Client: The target is a GYD family protein from Burkholderia, possibly just one domain of it: MPAFVMLTRLSSDAVKTPGKLAELEHHAIHRLQKTCGPVEWVHNFALMGGYDYLDIFIAPDLDTAFKISAGMRTLGHASVEIFPAVDWKTFKALVATLG

The starting design is a 90-residue minibinder: SKIEREENKRLAKVAPKYAKRLLKLVEKGGDNKKEEEAVLKEFLKAAAKAGISEKNDKLSHFAFSVESLSSKNERMRDGAVAALKSFAAN

How does it sit?

Consultant: Its third and fourth helices lie against a target helix carrying His26, His27 and His30, with binder His61, Phe64 and Met76 packed around His26. The loop between them reaches the target's strands, where binder Asn73 hydrogen-bonds to Trp41 and Asn44. Binder Arg75 forms salt bridges with target Glu25 and Asp55, and binder Asp57 with target Arg31 and Lys34.

Every structure and effect discussed here is a prediction, with no binding measurements behind it.

Client: The first candidate is Phe64Tyr. The phenylalanine rests on target His26, His30 and Gln33.

Consultant: Predicted affinity is essentially unchanged. Tyrosine keeps that packing and adds a hydrogen bond to target Gln33, which may merely replace one with water. The starting design remains the current lead.

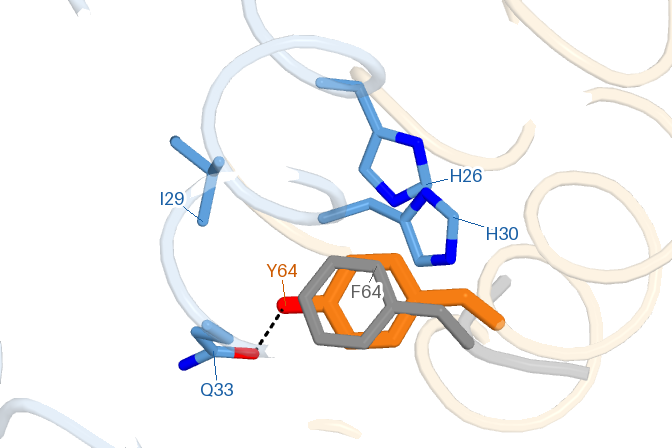
Phe64Tyr beside target His26, His30 and Gln33, with the old side chain gray, the new one orange and target residues blue. Only one of the repeated predictions is pictured each time, with dashes for its possible hydrogen bonds; the discussion ignores those that don't recur across predictions.

Client: What about Ser60Val + Ala80His? Ser60 hydrogen-bonds to target His30, and Ala80 grazes target His26.

Consultant: The pair is predicted to weaken binding sharply, leaving no reliable docked structure. Valine cannot make the serine's bond, and histidine may crowd the interface; either could be responsible.

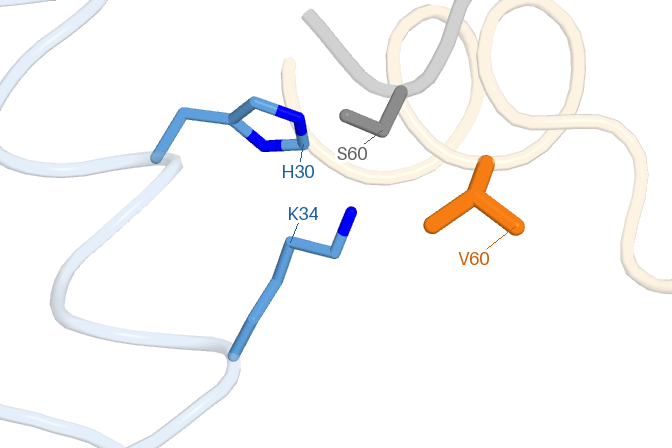
Ser60Val near target His30 and Lys34.

Client: Next is Asp57Ala + Phe64Ser + Arg75Gln + Ala80Ile. That involves both salt-bridging residues, the ring on target His30 and the alanine near target His26.

Consultant: Predicted affinity decreases steeply, and the binder's placement becomes uncertain. Removing two paired charges and a large packing surface at once probably costs too much.

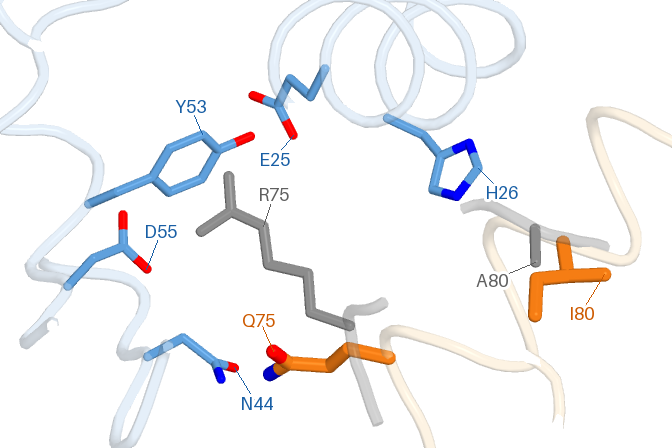
Arg75Gln and Ala80Ile overlaid on the earlier pose, near target Glu25, His26 and Asp55.

Client: And His61Tyr + Ser71Tyr? His61 hydrogen-bonds to target His26 and lies against His27 and His30, while Ser71 has no lasting contact.

Consultant: These are predicted to strengthen binding, and both carry forward into the current lead. Tyr61 packs against all three target histidines. Tyr71 reaches target Glu40 and Trp41 and hydrogen-bonds to the Val39 backbone, while binder Lys72 gains a backbone-to-backbone bond with target Trp41. Some helix contacts rearrange, but the loop's added grip on the strand plausibly helps. The two changes' shares cannot be separated.

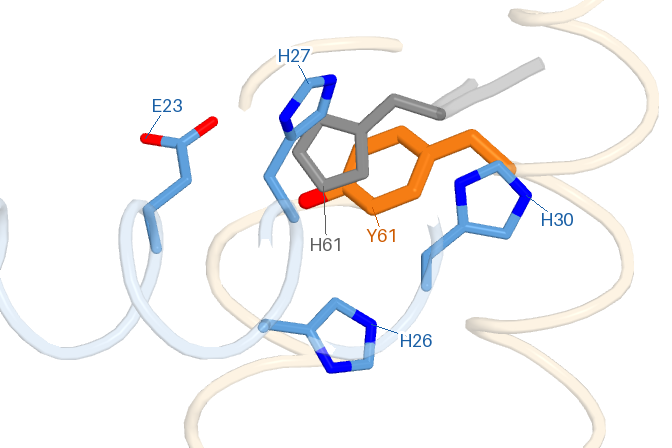
His61Tyr among target His26, His27 and His30.

Client: How does Phe64Met + Ala80Arg + Ala83Ser + Ser86Lys fare? Phe64 lies on the target helix; the other three only brush target Glu23 or His26.

Consultant: It is predicted to destabilize the complex severely, with no dependable binding arrangement. Losing the flat ring or forcing arginine into an alanine's space could explain that, though no single change can be blamed.

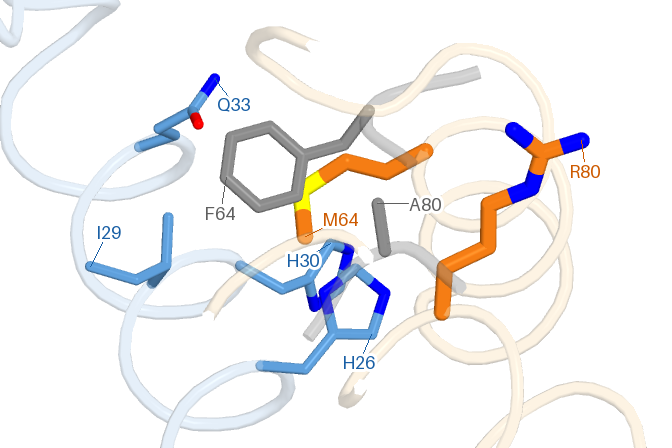
Phe64Met and Ala80Arg near target His26, Ile29 and His30.

Client: Consider Asp57Glu + Tyr71Asp + Lys72Glu + Arg75Ala. Asp57 pairs with target Lys34, Tyr71 and Lys72 hold the strand, and Arg75 bridges to target Glu25 and Asp55.

Consultant: Predicted affinity decreases greatly, and no convincing complex emerges. The loop region turns more negative beside target Glu25, Glu40 and Asp55, so repulsion probably compounds the lost contacts.

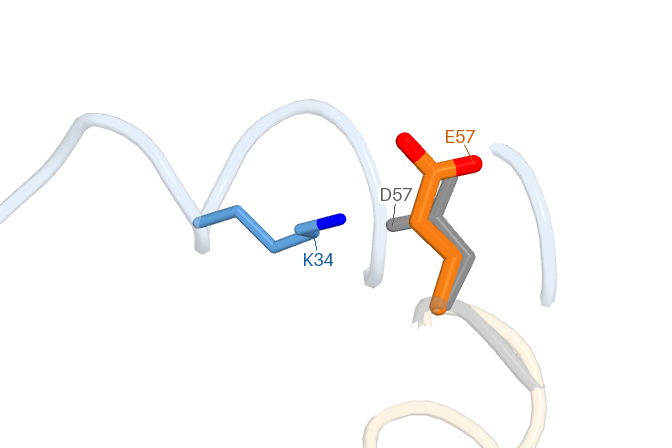
Asp57Glu overlaid on the earlier pose, beside target Lys34.

Client: What of Tyr71His alone? The tyrosine touches target Glu40 and Trp41 and bonds to the Val39 backbone.

Consultant: That is predicted to weaken binding greatly. Histidine makes no persistent target contact, and neighboring Lys72 loses its hold on the strand. Tyrosine's longer reach and hydroxyl seem to secure the loop, so Tyr71 stays.

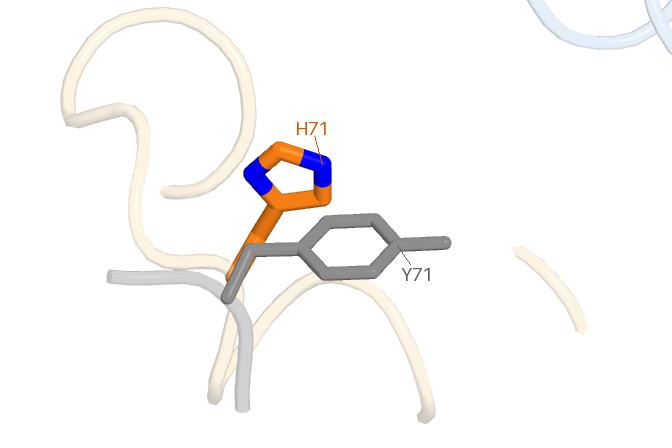
Tyr71His with the old binder overlaid on the new pose and no target residue near enough to draw.

Client: Then Lys72Trp + Ala82Trp? Lys72 has its backbone bond to target Trp41 and touches Val42; Ala82 sits against target Glu23.

Consultant: Predicted affinity decreases. Trp72 spreads over target Trp41, Val42 and His43, and Trp82 reaches target Gly19. However, binder Tyr71 lets go of target Val39 and Glu40, and binder Asn73 loses its backbone bond with target Trp41. The added bulk appears to displace a better-fitting loop.

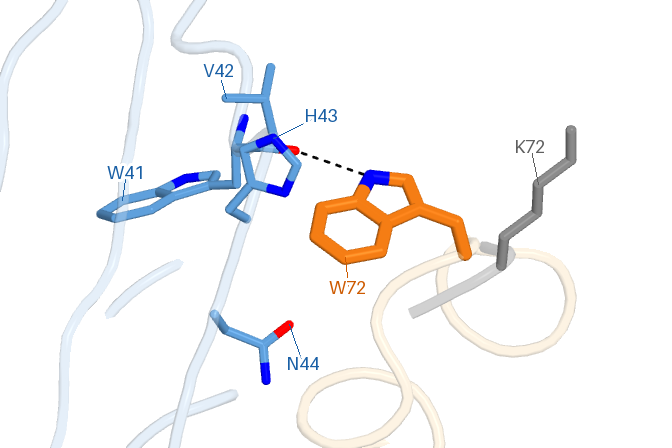
Lys72Trp near target Trp41, Val42 and His43, with the old binder overlaid on the new pose.

Client: Take Tyr61Ile + Ser65Glu + Ala80Asn + Ala83Ile. Tyr61 covers the target histidines, Ser65 hydrogen-bonds to target His26, and both alanines skim that residue.

Consultant: Together they are predicted to destabilize the complex heavily, and its geometry is left unclear. Replacing the ring while enlarging three small residues probably spoils the fit around target His26.

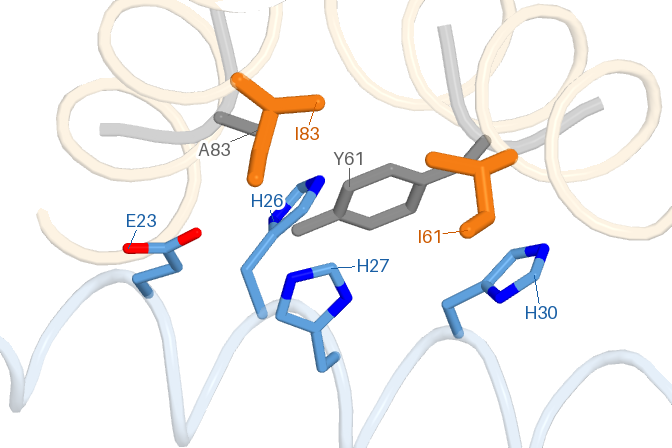
Tyr61Ile and Ala83Ile near target Glu23, His26, His27 and His30.

Client: What happens with Asn73His? The asparagine packs against target Trp41, His43 and Asn44, and hydrogen-bonds to Asp55 and the backbones of Trp41 and His43.

Consultant: Predicted affinity increases, making this the current lead. Histidine preserves those contacts and also packs against target Asp55, although binder Lys72 loosens from the strand. The compact ring probably fills the site more fully while still offering polar partners.

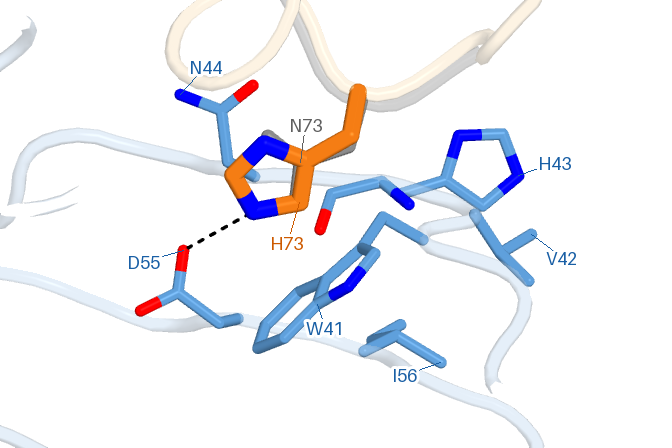
Asn73His beside target Trp41, His43, Asn44 and Asp55.

Client: How about Ser65Phe + Tyr71Ser + Lys72Glu + Ala80Met? Ser65 bonds to target His26 and Tyr71 to the target strand, while Lys72 and Ala80 make only glancing contact.

Consultant: The combination is predicted to weaken binding drastically, with no trustworthy docking. Losing Tyr71 is a likely contributor, given the histidine result there, and extra bulk near target His26 may add to it.

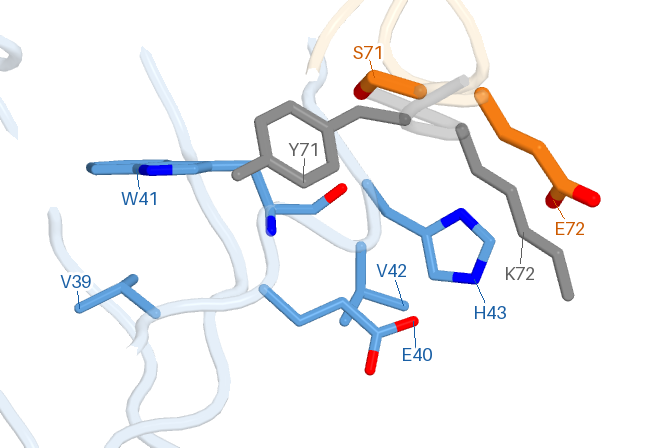
Tyr71Ser and Lys72Glu overlaid on the earlier pose, along target Val39 to His43.

Client: And Lys72Ile + Arg75Asn + Met76Leu + Gly79Leu? Arg75 pairs with target Glu25 and Asp55, Met76 lies on target Ile29 and Trp41, and the other two hardly reach the target.

Consultant: Predicted affinity decreases sharply, and the binder finds no well-defined position. Asparagine cannot supply the salt bridges, and leucine may be too big for the glycine's space.

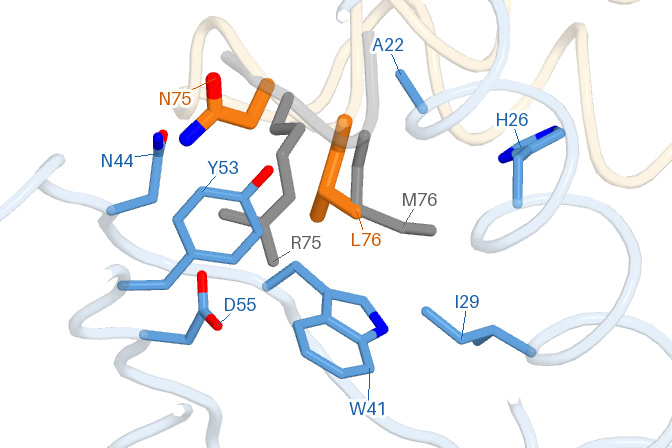
Arg75Asn and Met76Leu overlaid on the earlier pose, near target Ile29, Trp41 and Asp55.

Client: Now Lys72Arg + Arg75Met. Lys72 only grazes the strand; Arg75 has its two salt bridges and rests on target Tyr53.

Consultant: This pair is predicted to destabilize the complex substantially. Arg72 remains peripheral. Met75 packs against target Ala22, Glu25 and Tyr53 but cannot balance the acidic side chains. That makes the missing charge at 75 the likelier cause, although it is not changed alone.

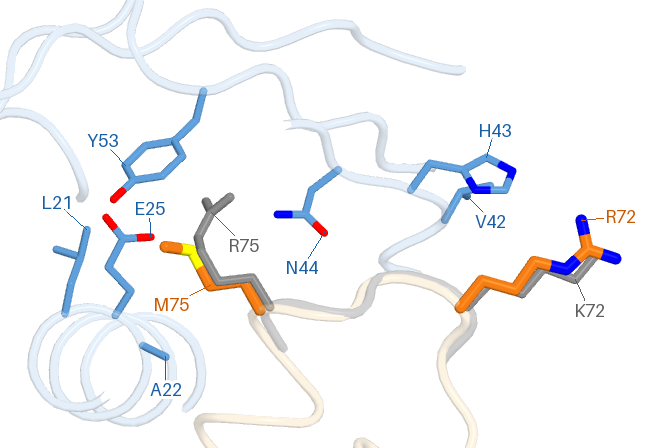
Arg75Met and Lys72Arg near target Glu25, Val42 and Tyr53.

Client: What about Glu36Tyr + Ala46Ser + Gly79Ala + Ser86Lys? The first two sit in the binder's second helix without steady target contact. Gly79 skims target Ala22, Glu23 and His26, and Ser86 brushes Glu23.

Consultant: The set is predicted to strengthen binding, and all four join the current lead. Ala79 packs against target His26, Lys86 forms a salt bridge with target Glu23, and binder Lys72 regains its hold on the strand. Tyr36 and Ser46 still make no steady contact. Alanine may fill a small gap and stiffen the helix, but no change earns individual credit, and Ser86Lys also appears in an earlier, discarded set.

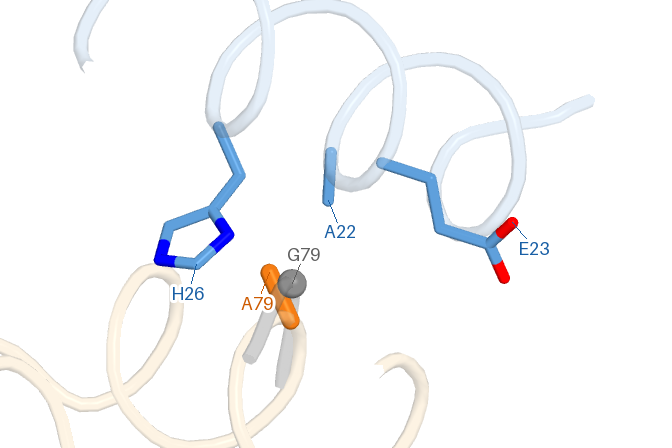
Gly79Ala beside target Ala22, Glu23 and His26.

Client: Next, Ser68Asp + Met76Lys. Ser68 hydrogen-bonds to target His26, and Met76 nestles against target His26, Ile29 and Trp41.

Consultant: Predicted affinity decreases markedly. Asp68 scarcely reaches target His26, Lys76 retains only target Trp41, and binder Lys72 slips off the strand. Charges probably suit this closely packed, partly hydrophobic patch poorly.

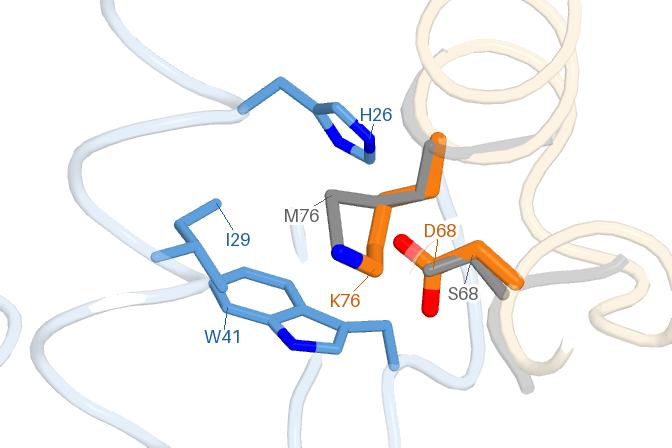
Met76Lys and Ser68Asp near target His26, Ile29 and Trp41.

Client: And Tyr61Lys by itself? Tyr61 lies across target His26, His27 and His30, with hydrogen bonds to His26 and His30.

Consultant: That one change is predicted to weaken binding severely, leaving no credible bound arrangement. A flexible, charged chain presumably cannot replace a broad ring against the histidines.

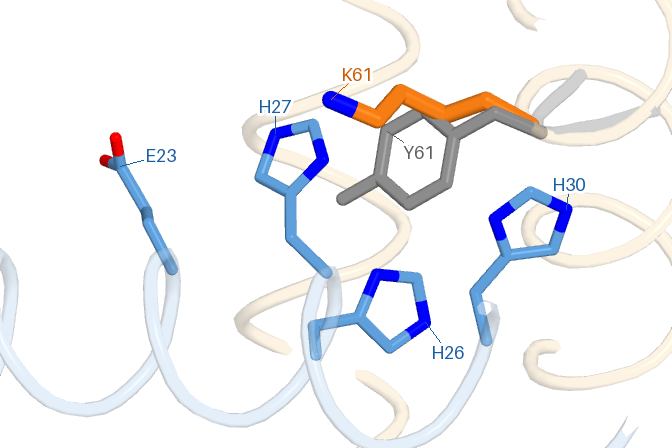
Tyr61Lys overlaid on the earlier pose, among target His26, His27 and His30.

Client: What does His73Tyr do? His73 hydrogen-bonds to target Asp55 and the backbones of Trp41 and His43.

Consultant: It is predicted to destabilize the complex greatly. Tyrosine still packs in the site and bonds to target Asp55, but both bonds to the target backbone disappear, as does binder Lys72's. Since asparagine and histidine both fit, tyrosine is probably too long, pushing the loop off the strand.

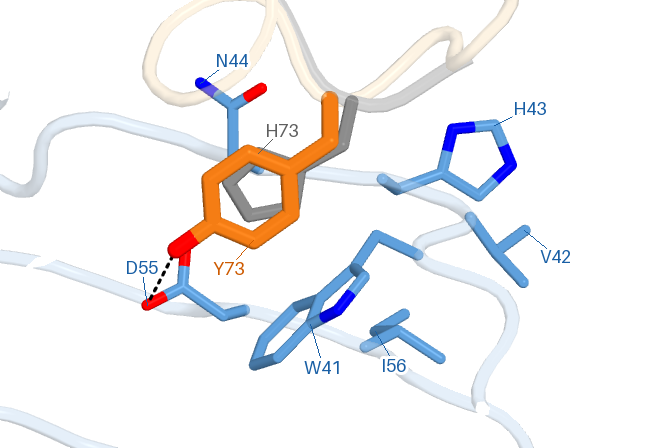
His73Tyr beside target Trp41, His43, Asn44 and Asp55.

Client: Consider Ser68Ile + His73Tyr + Arg75Lys + Lys86Gln. These residues hold target His26, the strand, the Glu25 and Asp55 pair, and Glu23, respectively.

Consultant: Predicted affinity decreases steeply, with the docking unresolved. His73Tyr alone could account for that, so this says little about whether lysine can stand in for Arg75.

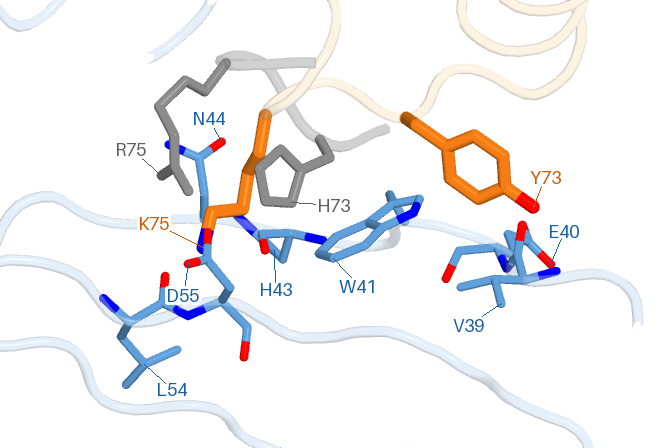
His73Tyr and Arg75Lys overlaid on the earlier pose, near target Trp41, Asn44 and Asp55.

Client: How does Glu74Asp fare? Glu74 bonds to target Asn44 through its backbone.

Consultant: Predicted affinity holds about level, so the current lead keeps Glu74. Aspartate makes the same bond, while binder His73 trades its bond to the target His43 backbone for one to Asn44. A backbone contact plausibly cares little about side-chain length.

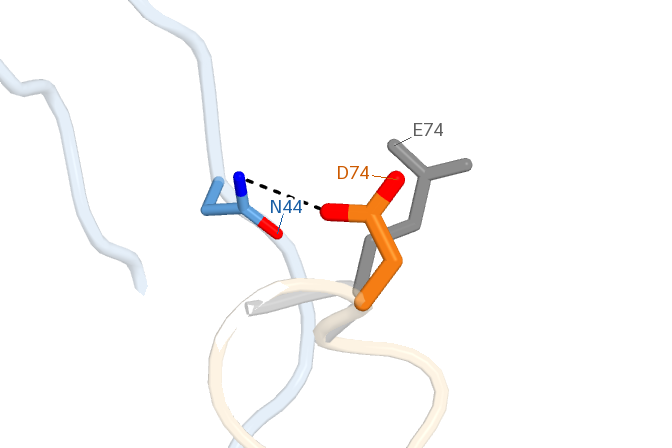
Glu74Asp beside target Asn44.

Client: Which design is best overall?

Consultant: The one carrying Glu36Tyr + Ala46Ser + His61Tyr + Ser71Tyr + Asn73His + Gly79Ala + Ser86Lys. Its interface is confidently modelled, and its predicted affinity is far above the start's.

Its sequence is: SKIEREENKRLAKVAPKYAKRLLKLVEKGGDNKKEYEAVLKEFLKSAAKAGISEKNDKLSYFAFSVESLSYKHERMRDAAVAALKKFAAN

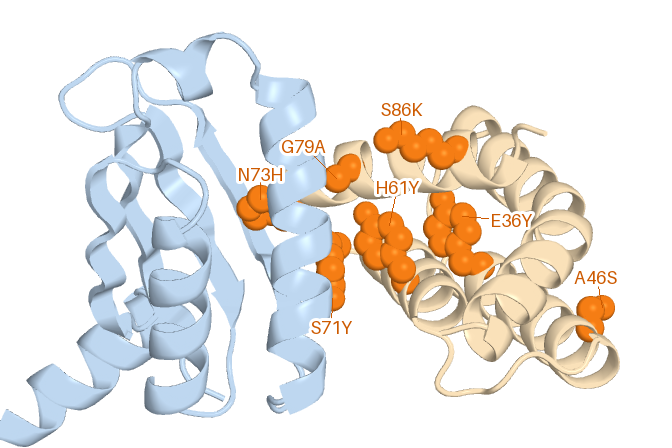
The final complex, with the target pale blue, the binder pale orange and side chains that differ from the start as orange spheres.

Client: So what does this target want from a binder?

Consultant: The predictions favor gripping its histidine-rich helix and neighboring strand together. On the helix, they favor aromatic rings at binder positions 61 and 64, with tyrosine at 61 and either phenylalanine or tyrosine at 64. Hydrophobic Met76 and small residues at 68 and 79 complete the fit around target His26.

Along the strand, they favor Tyr71 for its reach to the target Val39 backbone, and a compact polar residue at 73, histidine over asparagine. Arg75 complements target Glu25 and Asp55, while binder Asp57 and Lys86 pair with target Lys34 and Glu23 at the edges.

They disfavor lysine at 61, histidine at 71 and tyrosine at 73. Combined changes also suggest avoiding a neutral residue at 75, charges at 68 and 76, acids in the loop and bulk at 80. Extra packing seems to help only while the loop stays anchored to the target's strand.